Designing a minibinder against a YlxR domain protein

The target is the YlxR domain-containing protein from a Paracoccaceae bacterium.

Target sequence: MENLCEKKMCHITKKMHPSEVMIRFVLSPSNVFTLDLFNEFDGKEFYVLASRKILIKMKDFASNKFGRDFQQENLISRIDSILLKRIVSLIALSRKAGKVIIGHEQIQRYLLTNKIELLLQARDGSENRKKSLALPRSQTSRINCLNRKELGIPFRRDAITNVGFLKSSFTNPLIFDTARLGNLRSC

Starting binder: MENRKEIFRELVKMIRRADHENYEEVMPKVLRELEKVNFTEEELEELAKVMQKKIKEFIREEEE

Predicted complex (target, then binder):
């Protein structure tokens, strides 16, 4: 897993961004240009910002440079779907490992003791509720990428609005997946 | 003989048999089985690796 806050250059914009909001592509030695969401393939690497606009431009780059056409609607929706699948799985495993805090009062208590490394808040949740959990700590990642229904899936509930995560082997992968999905869904 | 080991193996089989189309139907069943047994963090990390391997296959299916 890549280090959090490590910066990578976006191939399209030539600007540096945190690695957790980047999407990796790889050109194999046989000139196959491939999506690499989880850093598993060898070859010449290309990073781009996780956003719809940038992914559309990456499609044009791949077509012009390598004569390869991506179906951009399929690419973007597939990235979203794959990230969502892994996020739901990691949340469920974190919950089973006893590393998840739910409930407004419990989350507030753990935030005050600086034990929460990641706070997921539903995009369609109450703004007053979201603000009431605000703490001025730079070490807690606060991410809005899932709606209430999606957050409810790993808890087998119709809806969840806030989920806090303690330190575990699942939390850094979650931060990477949720940061990229949040950026993808906002841009 | 530990019932936990058999349930773990069944979970791995369920995940390995999933595909891109039915994953959303398989995962609720996996979550239900997870509720029945307390696994160690090490066992949960191993399940995460199995899930990650399956999800990586969905990327390859898109490229084909």
């Amino acid at each position: 897993m890549e280090n959090l806050c490590e910066k990578k250059m976006c191939h399209i914009t030539k600007k540096m961004h945190p690695s957790e909001v980047m999407i990796r592509f790889v050109l194999s030695p046989s000139n196959v240009f491939t999506l690499d969401l989880f850093n598993e393939f060898d070859g010449k690497e290309f990073y781009v910002l996780a956003s719809r606009k940038i992914l559309i431009k990456m499609k044009d780059f791949a077509s012009n440079k390598f004569g390869r056409d991506f179906q951009q609607e399929n690419l973007i929706s597939r990235i979203d779907s794959i990230l969502l699948k892994r996020i739901v799985s990691l949340i469920a495993l974190s919950r089973k490992a006893g590393k998840v805090i739910i409930g407004h009062e419990q989350i507030q208590r753990y935030l005050l003791t600086n034990k929460i490394e990641l706070l997921l808040q539903a995009r369609d949740g109450s703004e007053n509720r979201k603000k009431s959990l605000a703490l001025p700590r730079s070490q807690t990642s606060r991410i809005n990428c899932l709606n209430r229904k999606e957050l409810g899936i790993p808890f087998r509930r119709d809806a969840i609005t806030n989920v806090g995560f303690l330190k575990s082997s699942f939390t850094n992968p979650l931060i990477f997946d949720t940061a990229r999905l949040g950026n993808l869904r906002s841009c | 003989m530990e019932n936990r080991k058999e349930i773990f193996r069944e979970l791995v089989k369920m995940i390995r048999r999933a595909d891109h189309e039915n994953y959303e139907e398989v995962m609720p069943k996996v979550l239900r089985e997870l509720e029945k047994v307390n696994f160690t963090e090490e066992e949960l990390e191993e399940l995460a690796k199995v899930m990650q391997k399956k999800i990586k296959e969905f990327i390859r299916e898109e490229e084909e």

All structures and binding effects described here are computer predictions, not laboratory measurements.

The first mutant combines R32W, E35A, V37I and E41D, and computed binding drops sharply. In the starting binder, Glu35 on helix 2 forms salt bridges with the target's Arg95 and Arg156. Alanine cannot, a plausible cause, but the mutant has no reliable placement on the target from which to judge.

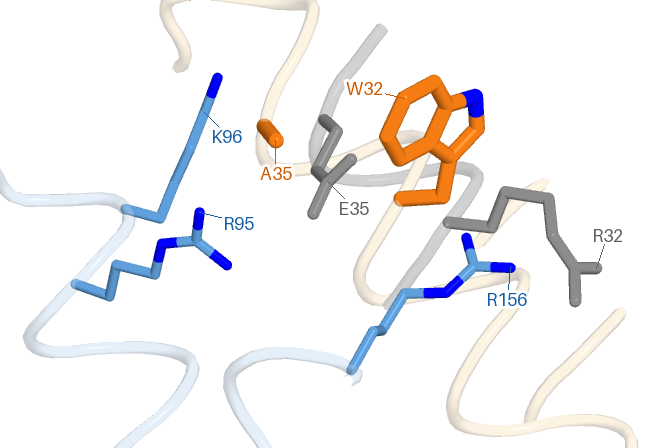
E35A and R32W near target Arg95, Lys96 and Arg156, with old side chains gray, new ones orange and target residues blue. The close-ups each come from a single predicted structure, whose polar contacts are dashed; the text goes by what most predictions agree on, which may be fewer bonds.

With E35M and F58L, the modelled interface deteriorates badly, and again no trustworthy complex emerges. Methionine offers length without charge to the target's arginines, while leucine replaces the helix 3 ring that rested on target Lys85.

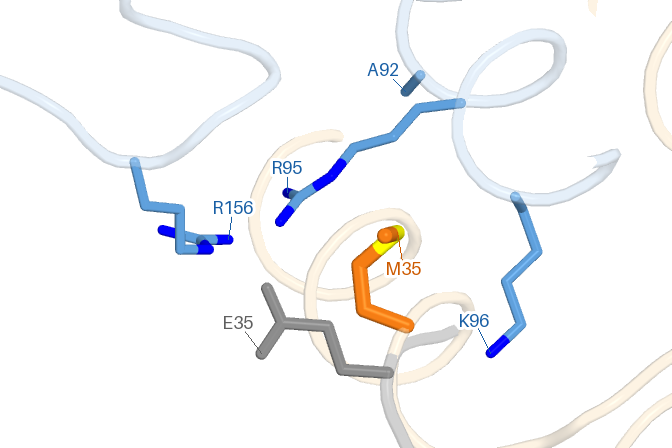
E35M beside target Arg95, Lys96 and Arg156.

E35K, E45V, E62Y and E63Y come out far behind in the prediction. Binder Lys35 puts a positive charge near target Arg156, probably turning attraction into repulsion. On helix 3, Val45 keeps contact with target Phe170 but loses glutamate's hydrogen bond to Ser169. The tyrosines lie against target Arg78 and Leu35.

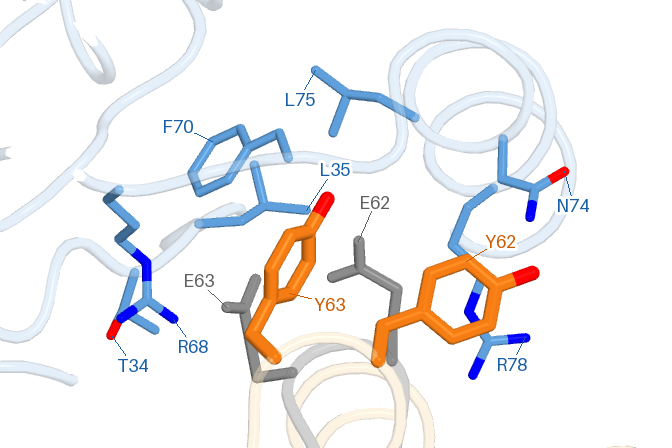
E62Y and E63Y near target Thr34, Leu35 and Arg78.

Computed binding falls steeply with L31N, E35M, E61L and E62V, and the binder's position is uncertain. Besides removing the same helix 2 acid, this mutant makes binder Leu31, which touched target Ala92, polar. Glu35 is now implicated repeatedly, though never in isolation.

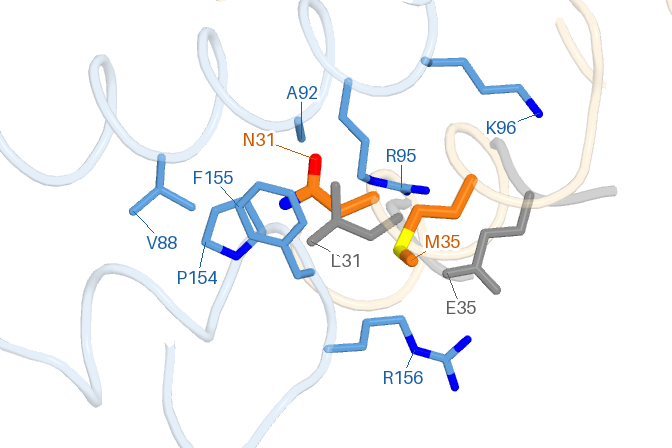
L31N and E35M, overlaid on the earlier pose, near target Ala92, Arg95 and Arg156.

H20D with F58L comes out behind in the prediction. The binder's loop residue His20 only grazed the target, but Phe58 lay against target Lys85 and hydrogen-bonded to Arg78 through its backbone. Neither replacement keeps a steady contact. This milder setback suggests that E35M contributed to the earlier collapse alongside F58L.

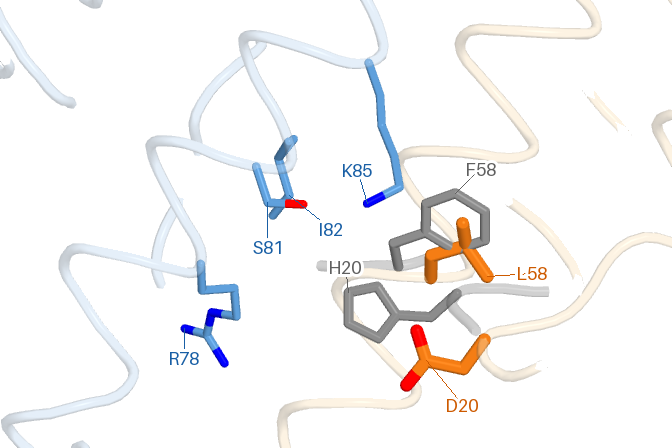
H20D and F58L near target Arg78, Ser81 and Lys85.

R32D leaves computed binding about level. On helix 2, it replaces a like-charge encounter with target Arg156 by a salt bridge. That sounds favorable, but exposed ion pairs often yield little because water competes for both partners. The starting binder remains the working design.

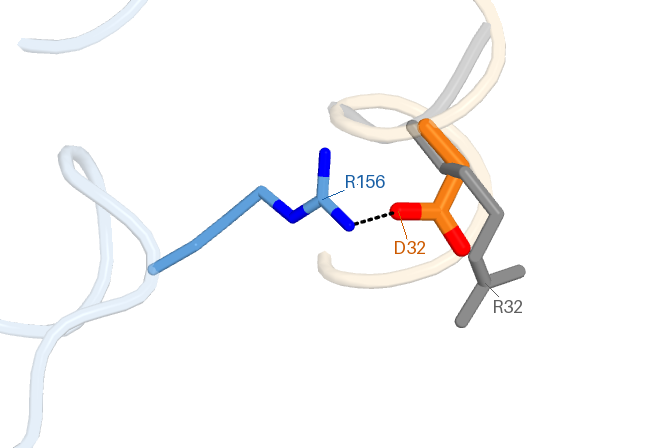
R32D beside target Arg156.

E2K and E63Q also make little predicted difference and are not kept. Binder position 2, on helix 1, has no steady target contact. At the end of helix 3, Gln63 retains contact with target Thr34, reaches Arg68 and hydrogen-bonds to the backbone of Leu35, without evident benefit.

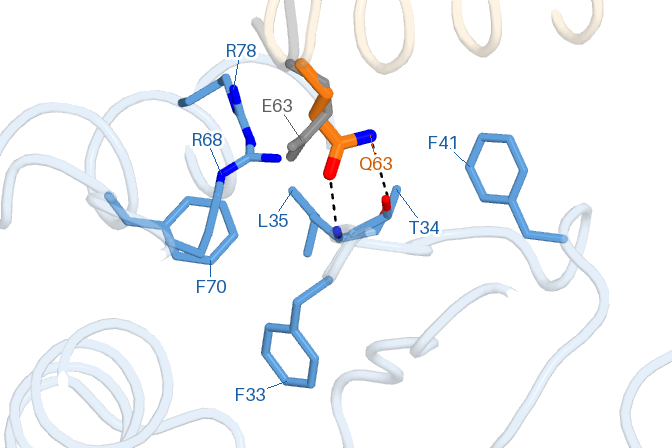
E63Q near target Thr34, Leu35 and Arg68.

The modelled interface deteriorates with E45Y and E63H. Binder Tyr45 still touches target Ser169 and Phe170 but loses the hydrogen bond to the serine, and its bulk may explain why binder Ala48 leaves Phe170. New hydrogen bonds, from binder His63 to target Arg68 and binder Glu41 to Ser169, apparently do not compensate.

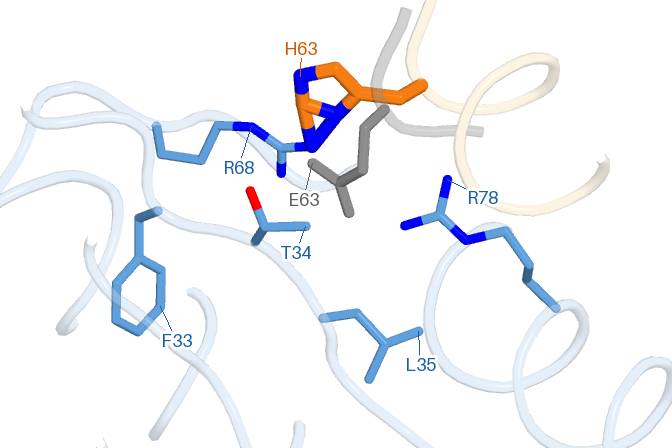
E63H near target Thr34, Leu35 and Arg68.

P28E comes out ahead in the prediction and becomes the working design. Neither residue at this helix 2 position steadily touches the target, although binder Glu24 gains a salt bridge with target Lys85. Removing a proline may regularize the helix, and added negative charge may suit this basic surface.

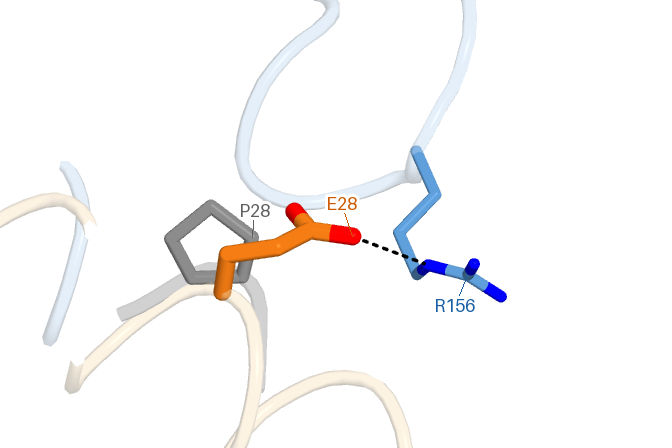
P28E near target Arg156.

Adding E24D and I55L raises computed binding, and both are carried forward. Binder Asp24 preserves the salt bridge with target Lys85, while Leu55 on helix 3 meets the same target residues as isoleucine: Phe38, Lys85 and Arg86. Nearby, binder Gln52 gains a hydrogen bond to target Glu40. Leucine's preference for helices may help, but neither mutation can be credited separately.

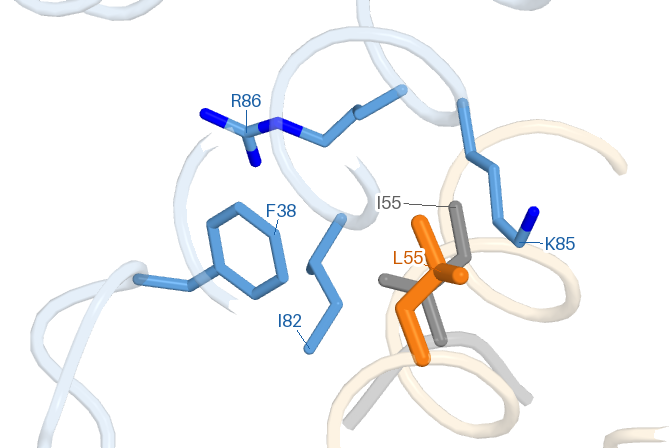
I55L among target Phe38, Ile82, Lys85 and Arg86.

E41K, L44N, L47I and E62K, all on helix 3, send computed binding far down. Binder Leu44 covered the target's Leu93, Lys96, Ala97 and Phe170; the smaller, polar asparagine hardly reaches this patch, and Ile47 draws away from Leu93. Binder Lys62 also forfeits a salt bridge with target Arg78. Lost hydrophobic burial probably matters here.

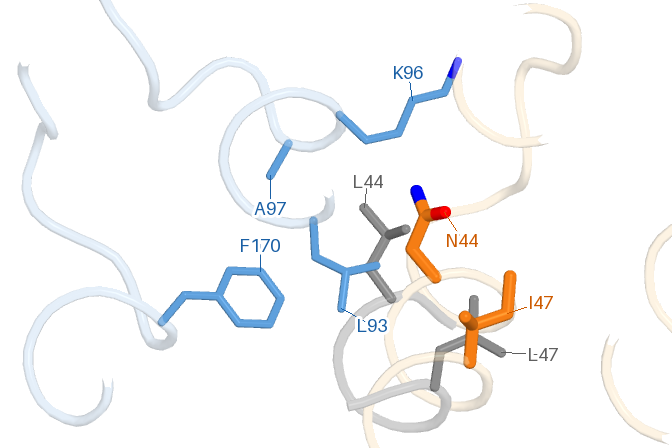
L44N and L47I near target Leu93, Lys96, Ala97 and Phe170.

With D24S, E45D, L55M and R60E, the modelled interface deteriorates. Binder Ser24 loses the salt bridge to target Lys85, and Asp45 keeps its hydrogen bond to Ser169 but no longer covers Phe170. Binder Met55 exchanges target Arg86 for Ile82, while Glu60 stays against Phe41. Several modest losses may add up.

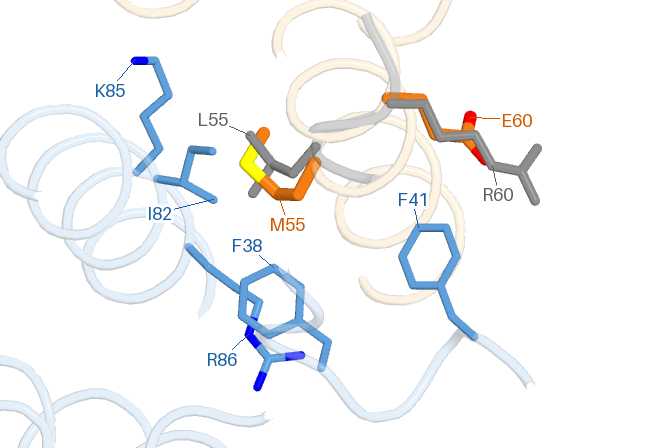
L55M and R60E near target Phe38, Phe41, Ile82 and Arg86.

E63L leaves the modelled interface about as good as before and is not adopted. Leucine stays against target Thr34 but gives up the salt bridge that binder Glu63 makes with Arg68 in the working design, suggesting that this pair is dispensable.

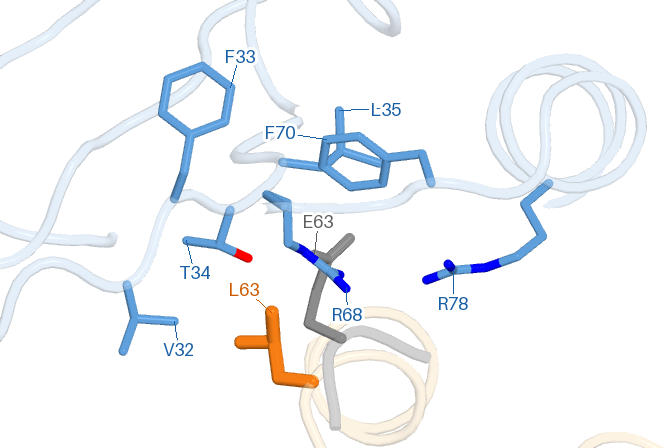
E63L near target Thr34, Leu35 and Arg68.

M27S, Q52W, K56Q and E63K finish far behind in the prediction. On helix 3, Trp52 loses hydrogen bonds to target Glu40 and Arg86, and Gln56 loses lysine's salt bridge with Glu40. Binder Ser27 and Lys63 make no steady contact, and binder Leu47 and Met51 leave target Leu93. Either the polar or the hydrophobic losses could be responsible.

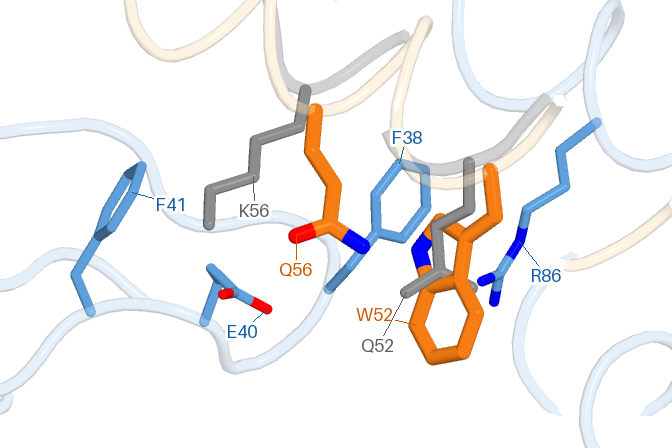
Q52W and K56Q near target Phe38, Glu40 and Arg86.

Computed binding plunges with E35R, E45D, A48R and L55V. The binder docks differently, with these positions making little or no contact. Arginine at binder position 35 may be repelled by target Arg95, and at 48 it may be too large for alanine's place against Phe170.

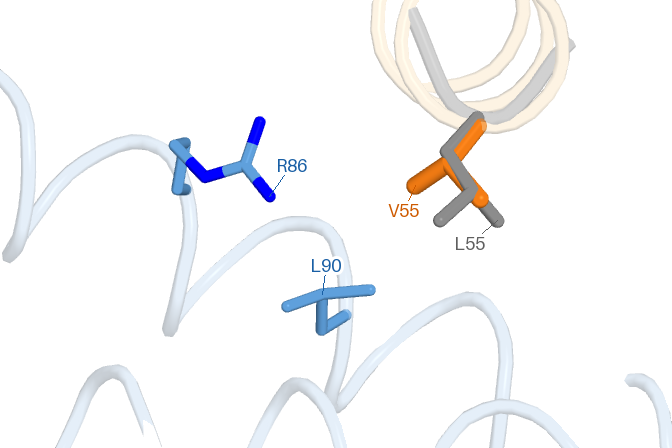
L55V near target Arg86 and Leu90, with the old binder overlaid on the new pose.

D24V, V37A, L47F and E62P come out behind in the prediction. Binder Val24 and Pro62 lose salt bridges with target Lys85 and Arg78, and proline may distort the end of helix 3. Binder Phe47 still touches target Leu93. In the binder's loop, Ala37 keeps its hydrogen bond to target Lys96, as expected for a backbone contact, but neighboring Asn38 loses its own.

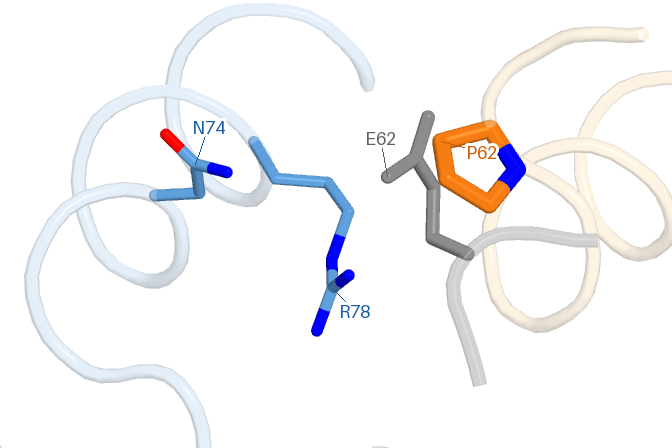
E62P near target Asn74 and Arg78.

With M27W, M51N, I59V and E63Q, the modelled interface improves, giving a new working design. From helix 2, Trp27 rests on target Ser89, which methionine only brushed. From helix 3, Asn51 trades contact with target Leu93 for a hydrogen bond to that serine, while binder Leu34 takes up contact with Leu93. Binder Val59 adds target Phe38 and Ile82 to its neighbors Leu35 and Leu37, and Gln63 hydrogen-bonds to the Leu35 backbone. Closer overall fit may outweigh the loss of binder Asp24's salt bridge, but no mutation's share is isolated.

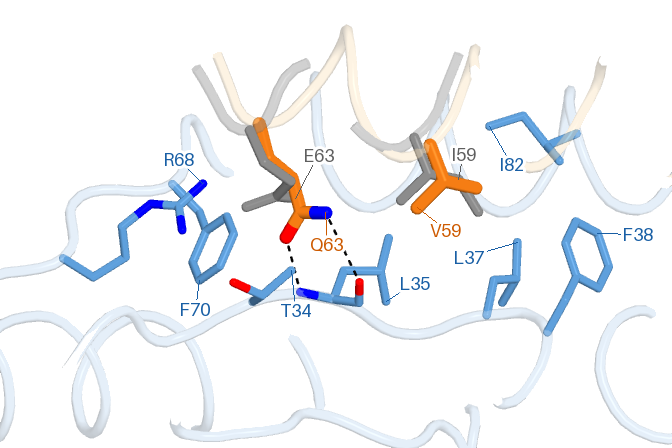
I59V and E63Q near target Leu35, Leu37, Phe38, Arg68 and Ile82.

L31K and K36T, on helix 2, leave computed binding essentially unchanged and are not kept. Lysine's long chain preserves leucine's contacts with target Pro154 and Arg156 and hydrogen-bonds to the backbone of Ile153. Binder position 36 has no steady contact either way.

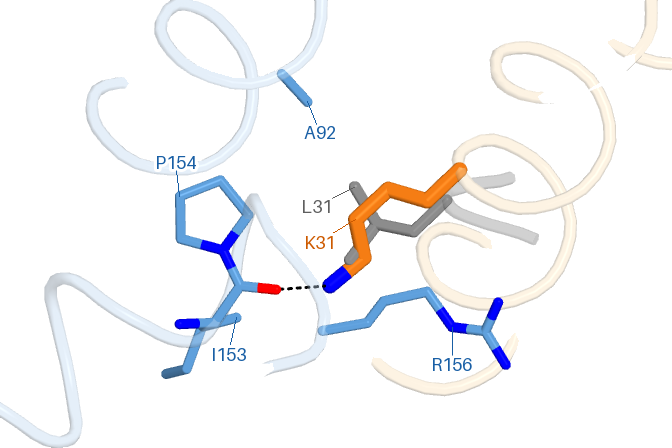
L31K near target Ala92, Ile153, Pro154 and Arg156.

The best design overall carries E24D, M27W, P28E, M51N, I55L, I59V and E63Q. It comes out far ahead of the start in the prediction, with a confidently modelled interface.

Final binder: MENRKEIFRELVKMIRRADHENYDEVWEKVLRELEKVNFTEEELEELAKVNQKKLKEFVREEQE

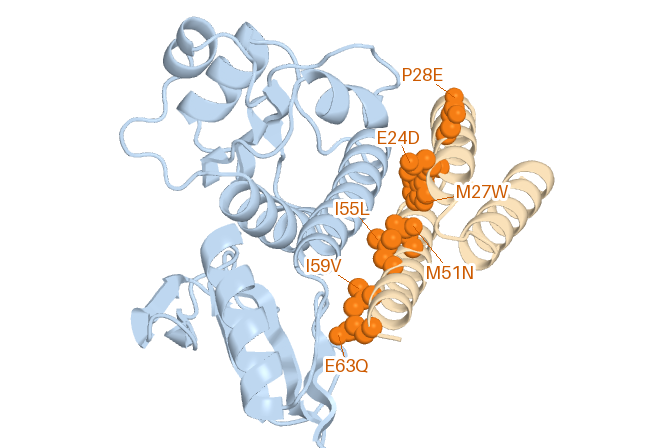
The final complex, with the target pale blue, the binder pale orange and side chains that differ from the start as orange spheres.

The predictions favor hydrophobic coverage bordered by matched polar groups, although most evidence comes from combined mutations. Binder Leu34, Leu44, Leu47 and a small Ala48 cover the target's Leu93, Ala97 and Phe170. Binder Leu55, Phe58 and Val59 cover the stretch around target Leu37, Phe38, Ile82 and Lys85, while Trp27 and Asn51 meet Ser89.

Among polar contacts, the models favor glutamate at binder position 35 facing target Arg156, Glu45 at Ser169, Gln52 at Arg86, Lys56 and Arg60 near Glu40, and the loop around Val37 and Asn38 holding Lys96. Binder positions 31, 32 and 63 tolerate some variety. The predictions argue against neutralizing or reversing Glu35, making position 44 polar, crowding positions 45, 48 or 52, shrinking Phe58, and placing proline at 28 or 62.